# Redesigning a minibinder against an Xre domain antitoxin

The target is an Xre domain protein from Eubacteriales, the antitoxin component of a toxin-antitoxin system.

Target sequence: MFAQTVKDIIEDNKNNGRVINQKDLAEILGMTKQSFSNKMQRDTFTVADVVKIADYLGMQLILKGENDYIIK

Starting minibinder: SLLSEEELAKLLIKDMANLFKNFKKDYAKMSEKEQKKNIVLFFKDFMKDMVAEGKIESPEGYIEGFKSYIMNGDLEKFIKNVLAAVQ

Predicted starting complex, target first:
Amino acid sequence: MFAQTVKDIIEDNKNNGRVINQKDLAEILGMTKQSFSNKMQRDTFTVADVVKIADYLGMQLILKGENDYIIK
Amino acid sequence: SLLSEEELAKLLIKDMANLFKNFKKDYAKMSEKEQKKNIVLFFKDFMKDMVAEGKIESPEGYIEGFKSYIMNGDLEKFIKNVLAAVQ
Repeated sequence: MFAQTVKDIIEDNKNNGRVINQKDLAEILGMTKQSFSNKMQRDTFTVADVVKIADYLGMQLILKGENDYIIK
Repeated sequence: SLLSEEELAKLLIKDMANLFKNFKKDYAKMSEKEQKKNIVLFFKDFMKDMVAEGKIESPEGYIEGFKSYIMNGDLEKFIKNVLAAVQ
């Protein structure tokens, strides 16, 4: 689920001249790059992982509907 | 849903085989002691995922047992056995 979104974000930033290193994302999540690679392959990111990655990237996780709710 | 020990072992072996294949160059740069520590950290993260996914409830015994097994065992033999188990 989130792994494809991470790939898309990295690719979009690369196309705009900004590099996002997966090693740095692994560090933010408190894991080795080996463990991060495994999460990417298995797509096993938790909501907490996603919140931390979003914070690092200056992004927000939002439930959008009639009202919007920011997931912190 | 909770996994049996057999189901858990199959997932672990698959993930560790990929680990050893994908990070062969990284491990070649490490001492045996560093490799063991890295592999134990990988297992801890694997178990965190299993807990978060609802596949395991009590990871602590598995973590302690795996750490002891790796730290006191023959790492080259372990890696060979994992790779043989997936082919």

Every structure and outcome here is a computer prediction, and none was measured in a lab.

## Round 1: lysine 14 to isoleucine, phenylalanine 23 to asparagine, phenylalanine 42 to serine

On the binder's first helix, Lys14 had no steady contact, while Phe23 lay against the target's Lys33, Gln34 and Ser37. On its second helix, Phe42 rested on the target's Gln34, Ser35 and Asn38.

Predicted affinity rose, and this became the running best. In a shifted pose, Asn23 hydrogen-bonded to the backbone of target Gln34, Ser42 bonded to target Thr32 and Ser35, and Ile14 grazed target Arg42. This polar surface probably suits small hydrogen-bonding groups better than aromatic rings, though no replacement was tested alone.

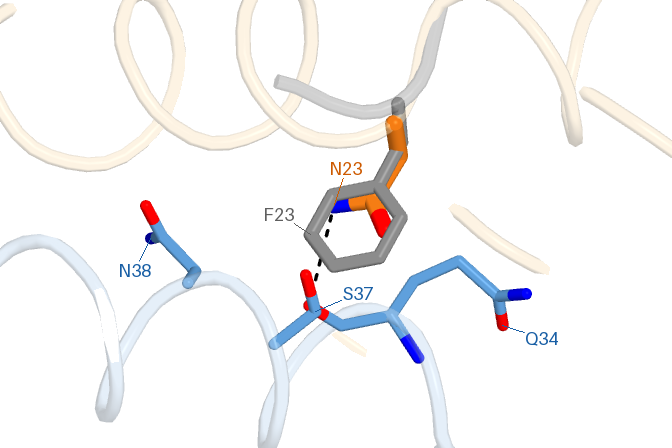
Phenylalanine 23 to asparagine near target Gln34, Ser37 and Asn38, with the old binder laid onto the new pose, the old side chain gray, the new one orange and target residues blue. In every panel, a dashed line is a polar contact in that particular model; the text follows the consensus of the predictions, so the two can differ.

## Round 2: aspartate 15 to serine, asparagine 38 to leucine

The binder's Asp15 formed a salt bridge with target Arg42 and hydrogen-bonded to target Asn38. The binder's own Asn38, on the second helix, bonded to target Gln34.

The calculation strongly disfavored the pair and could not place the binder reliably. Serine lacks the charge for a salt bridge and leucine's side chain cannot hydrogen-bond, so either could have been responsible.

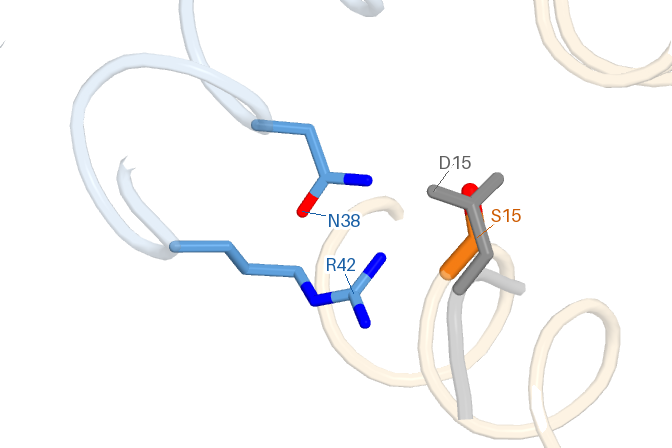
Aspartate 15 to serine, laid onto the earlier pose beside target Asn38 and Arg42.

## Round 3: leucine 41 to valine, aspartate 45 to glycine

Both positions lie on the binder's second helix. Leu41 touched target Thr32, while Asp45 sat against target Met31 and hydrogen-bonded to Ser35 and the backbone of Thr32.

This was a far poorer predicted binder, with no dependable pose. Glycine removes the carboxylate that made those bonds, and both new residues are less comfortable in a helix, which may have compounded the loss.

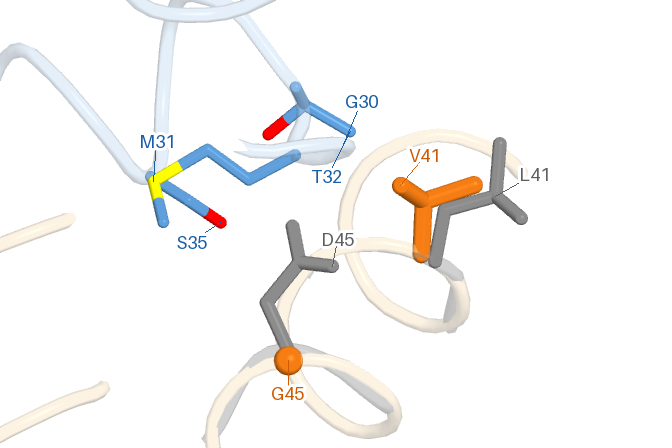
Aspartate 45 to glycine and leucine 41 to valine, laid onto the earlier pose near target Met31, Thr32 and Ser35.

## Round 4: isoleucine 14 to leucine, leucine 19 to glutamate, aspartate 26 to glutamate

Along the binder's first helix, Ile14 brushed target Arg42 and Leu19 nestled against target Gln34 and Asn38. Asp26 paired with target Lys33 and hydrogen-bonded to Gln34.

Predicted affinity fell sharply, leaving the binding mode uncertain. Putting a charge in Leu19's packed position is a plausible cause, although the longer acid at 26 may also have fitted badly.

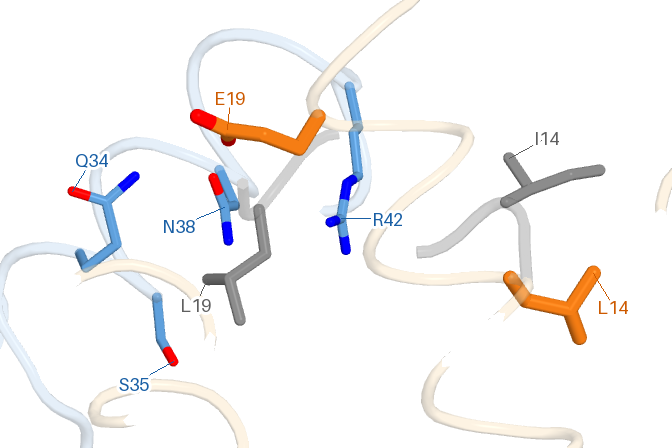
Leucine 19 to glutamate and isoleucine 14 to leucine, with target Gln34, Asn38 and Arg42.

## Round 5: isoleucine 14 to leucine, leucine 19 to proline, aspartate 49 to phenylalanine

Besides the binder's Ile14 and Leu19, this round altered its Asp49. That second-helix residue formed a salt bridge with target Lys39 and touched Thr46, but also sat near the like charge of the target's own Asp49.

The modelled interface deteriorated badly, and no convincing pose emerged. Proline probably disrupted the first helix, and phenylalanine would give up the salt bridge along with any repulsion.

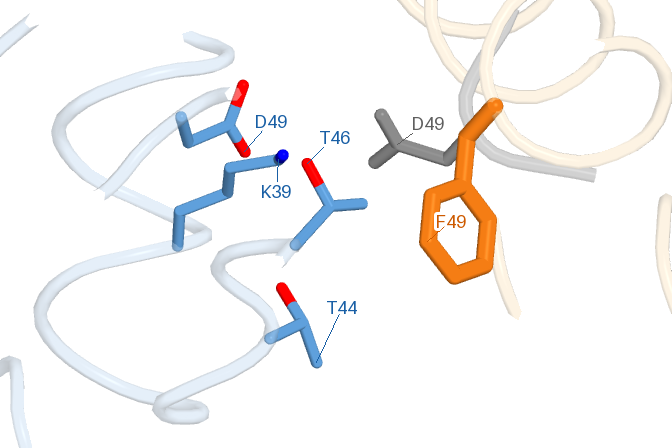
Aspartate 49 to phenylalanine, laid onto the earlier pose near target Lys39, Thr46 and Asp49.

## Round 6: aspartate 26 to asparagine, aspartate 45 to asparagine

The binder's Asp26 engaged target Lys33 and Gln34, and its Asp45 bonded to target Thr32 and Ser35.

The replacements were predicted to impair binding severely, and the complex could not be modelled with confidence. Asparagine keeps aspartate's size but loses its charge and trades an accepting oxygen for a donor group. At least one of these sites therefore seems to need the carboxylate itself.

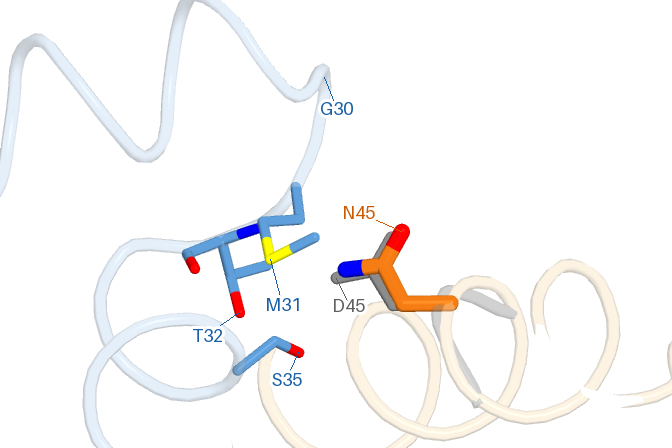
Aspartate 45 to asparagine, laid onto the earlier pose near target Met31, Thr32 and Ser35.

## Round 7: asparagine 18 to serine, phenylalanine 20 to tyrosine

On the binder's first helix, Asn18 leaned on target Arg42, while Phe20 had no lasting contact.

The result was a better predicted binder and the new running best. Ser18 kept the Arg42 contact and added a hydrogen bond to target Asn38, while the binder's Asn22 switched its bonding from that residue to target Ser37. Tyr20 stayed off the interface. The small hydroxyl may fit well here, but an indirect contribution from tyrosine remains possible.

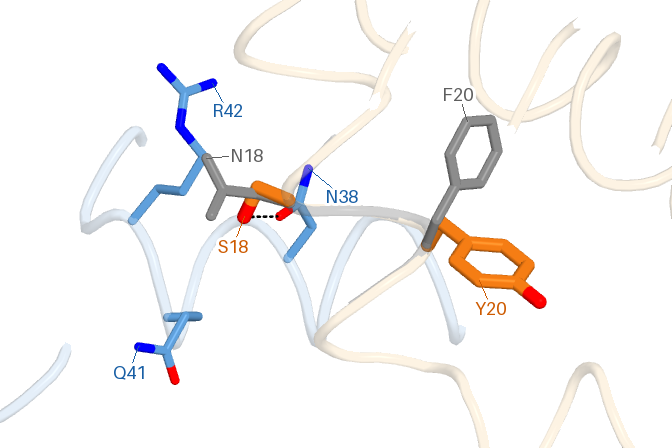
Asparagine 18 to serine and phenylalanine 20 to tyrosine, with target Asn38, Gln41 and Arg42.

## Round 8: lysine 36 to arginine, glutamate 57 to lysine, valine 82 to isoleucine

These binder residues, in the second helix, a loop and the fourth helix respectively, made no steady contact with the target.

Predicted affinity was essentially unchanged, so the running best stood. The new side chains also stayed clear of the target. The binder's Asn22 swung back from target Ser37 to Asn38 and its Tyr27 lost touch with target Gln34, apparently at little net cost.

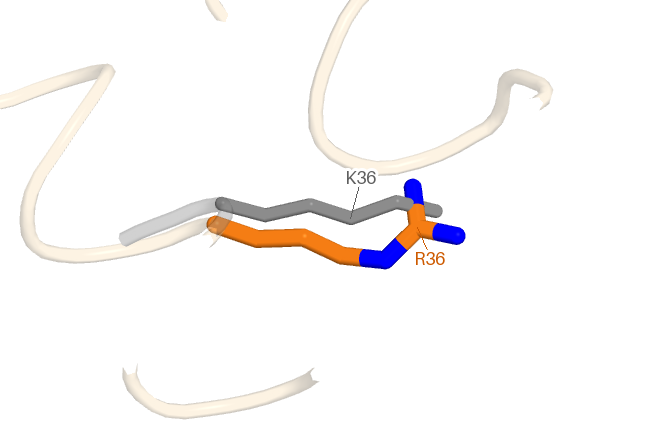
Lysine 36 to arginine, with no target residue close enough to draw.

## Round 9: aspartate 15 to glutamate, lysine 37 to glutamate

The binder's Asp15 held target Asn38 and Arg42, whereas its Lys37, on the second helix, had no regular partner.

The calculation showed no real preference, and neither replacement was kept. Glu15 preserved the salt bridge and a hydrogen bond to target Asn38, though the backbone bond went. Glu37 gained no contact. Charge appears to matter more than exact length at position 15.

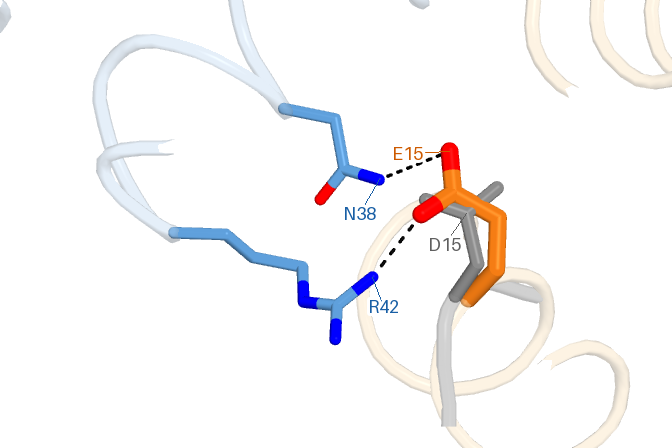
Aspartate 15 to glutamate, beside target Asn38 and Arg42.

## Round 10: glutamate 5 to aspartate, valine 51 to lysine, alanine 84 to glutamate

None of these residues, on the binder's first, second and fourth helices, consistently touched the target.

The modelled interface was about as good as before, and the running best stayed. The new residues likewise found no partners. A hydrogen bond from binder Lys48 to the backbone of target Gly30 disappeared, suggesting it was dispensable.

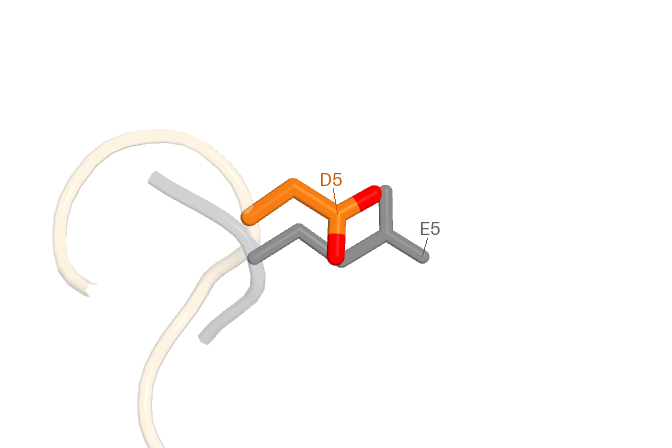
Glutamate 5 to aspartate, too far from the target for any of its residues to be drawn.

## Round 11: leucine 12 to isoleucine, valine 82 to isoleucine

The binder's Leu12, on the first helix, and Val82, on the fourth, both lacked steady target contacts.

The calculation favored this pair, which became the running best. Neither isoleucine engaged the target. The binder's Asn22 moved from target Ser37 to Asn38, and its Leu41 eased away from target Thr32. These contacts do not explain the gain, since the same Asn22 switch and Ile82 both appeared in round 8 without benefit. Subtle repacking within the binder is one possibility.

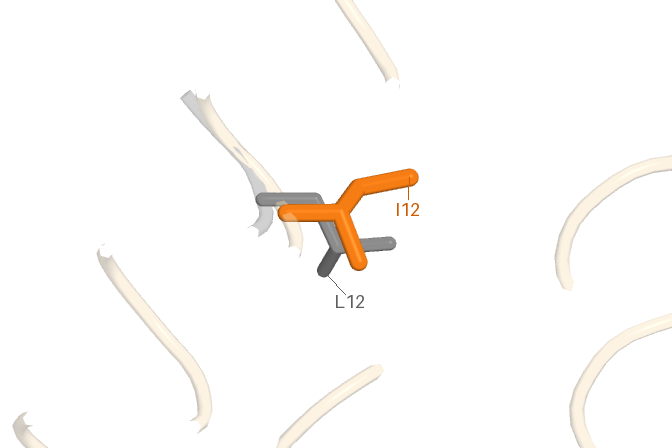
Leucine 12 to isoleucine, with no target residue near enough to show.

## Round 12: serine 18 to asparagine, serine 42 to phenylalanine

This round restored two of the binder's starting residues. Ser18 had been contacting target Asn38 and Arg42, and Ser42 bonding to target Thr32 and Ser35.

Predicted affinity dropped steeply. Asn18 kept the serine's contacts, but Phe42 only skimmed target Ser35 and Asn38, and the binder's nearby Asp45 lost its bonds to target Thr32 and Ser35. That points to the ring as the likelier problem, perhaps because it crowded this polar patch.

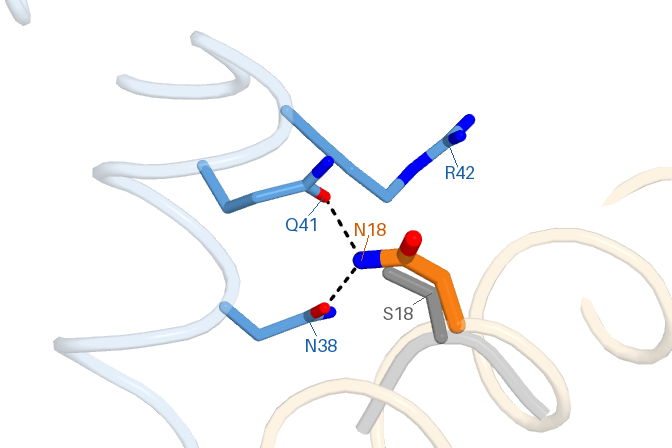
Serine 18 to asparagine, with target Asn38, Gln41 and Arg42.

## Round 13: asparagine 22 to aspartate, leucine 41 to isoleucine, serine 42 to glutamine

The binder's Asn22 bonded to target Asn38 and rested on Gln41. Its Leu41 just reached target Thr32, and its Ser42 bonded to target Thr32 and Ser35.

The variant was heavily disfavored by the calculation and had no trustworthy pose. Glutamine is polar but may be too long for serine's place, while aspartate at 22 loses a hydrogen-bond donor. The three effects cannot be separated.

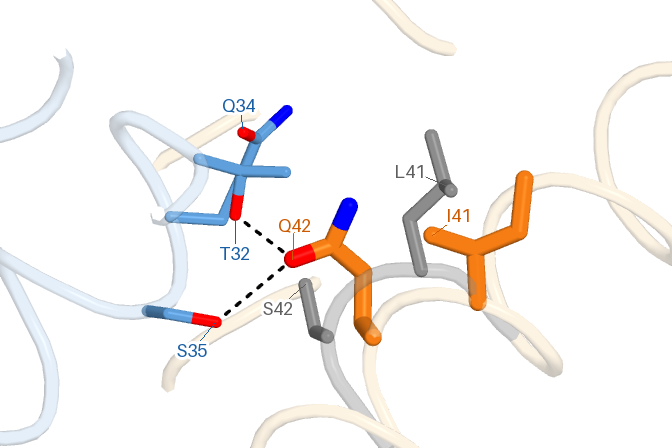
Serine 42 to glutamine and leucine 41 to isoleucine, near target Thr32, Gln34 and Ser35.

## Round 14: serine 18 to phenylalanine, leucine 19 to valine, tyrosine 69 to lysine

The binder's Ser18 contacted target Asn38 and Arg42, and its Leu19 spanned target Gln34 and Asn38. Tyr69, on its third helix, was outside the interface.

This combination was a poorer predicted binder. Phe18 still touched target Arg42 but lost the bond to Asn38, Val19 no longer reached target Gln34, and Lys69 made no contact. The binder's Asp15 also lost its backbone bond to target Asn38. The looser hold there probably outweighed a new bond from binder Asn23 to target Ser37.

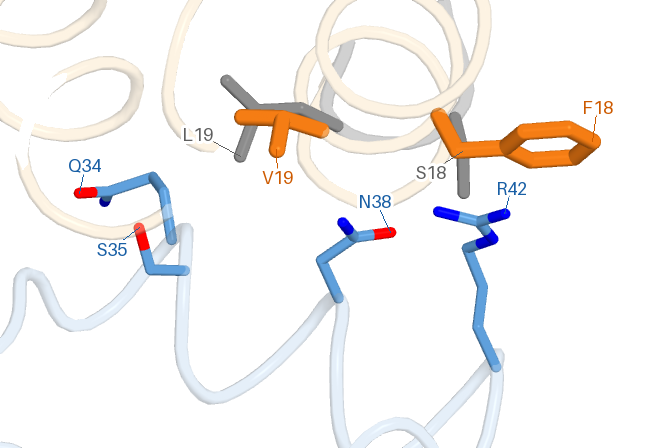
Leucine 19 to valine and serine 18 to phenylalanine, with target Gln34, Asn38 and Arg42.

## Round 15: aspartate 15 to asparagine, aspartate 26 to serine

These binder aspartates supplied the first helix's salt bridges, to target Arg42 and Lys33 respectively.

The modelled interface deteriorated greatly, with no reliable placement of the binder. Both new residues can hydrogen-bond, but neutral groups seem unable to stand in for the two charges together.

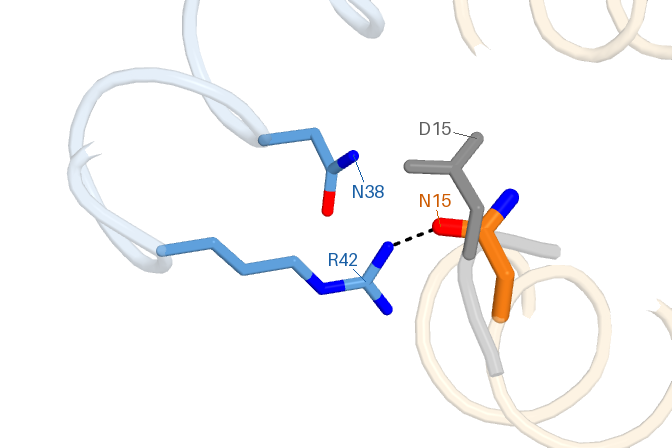
Aspartate 15 to asparagine, beside target Asn38 and Arg42.

## Round 16: aspartate 15 to asparagine, leucine 19 to tyrosine, aspartate 26 to arginine

The binder's Asp15 and Asp26 paired with target Arg42 and Lys33, and between them its Leu19 lay against target Gln34 and Asn38.

The trio was predicted to impair binding drastically, and no pose was credible. Beyond the lost salt bridges, arginine would likely repel target Lys33, and tyrosine may be too bulky for leucine's space.

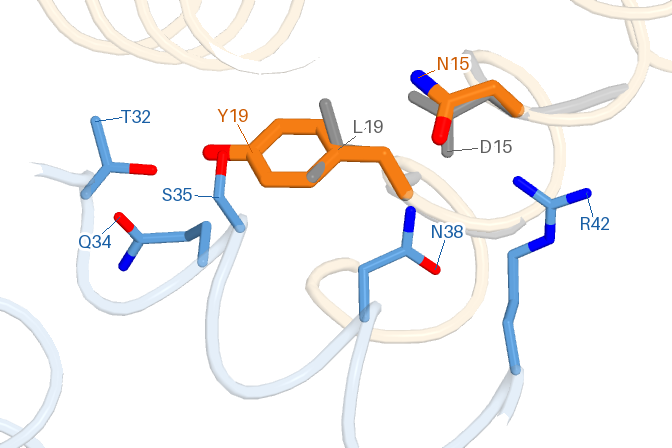
Leucine 19 to tyrosine and aspartate 15 to asparagine, laid onto the earlier pose near target Gln34, Asn38 and Arg42.

## The final design

The best design came from round 11 and also carried the replacements of rounds 1 and 7. It was a far better predicted binder than the start, with a confidently modelled interface.

Final sequence: SLLSEEELAKLIIIDMASLYKNNKKDYAKMSEKEQKKNIVLSFKDFMKDMVAEGKIESPEGYIEGFKSYIMNGDLEKFIKNILAAVQ

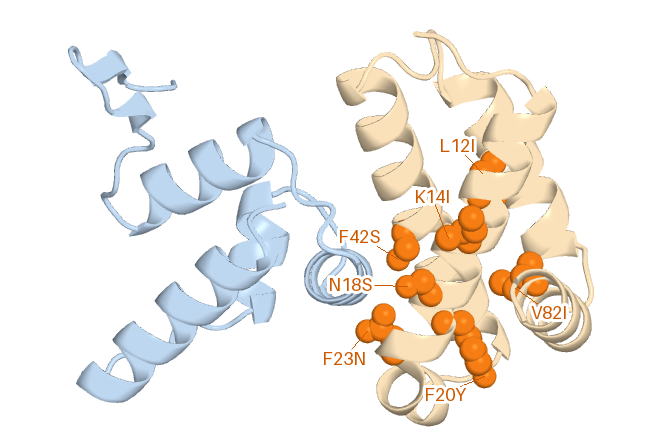
The final complex, with the target pale blue, the binder pale orange and the side chains that differ from the start shown as orange spheres.

## What this target wants

The predictions favor acids facing the target's positive charges: binder position 15 opposite Arg42, 26 opposite Lys33 and 49 opposite Lys39. Aspartate served at each, and glutamate was tolerated at 15. They also favor aspartate at binder position 45 beside serine at 42, both hydrogen-bonding to target Thr32 and Ser35.

Around target Gln34 and Asn38, the calculation preferred compact polar side chains, with serine at binder position 18 and asparagines at 22, 23 and 38. Leucine at binder position 19 supplied the packing among them.

The predictions argue against neutralizing or reversing the interface acids, putting larger side chains at binder position 42, or exchanging its Leu19 for a charged, shorter, bulkier or helix-breaking residue. Replacements away from the interface usually mattered little, although one conservative pair helped. Because replacements always came in groups, the preference at any single position remains an inference.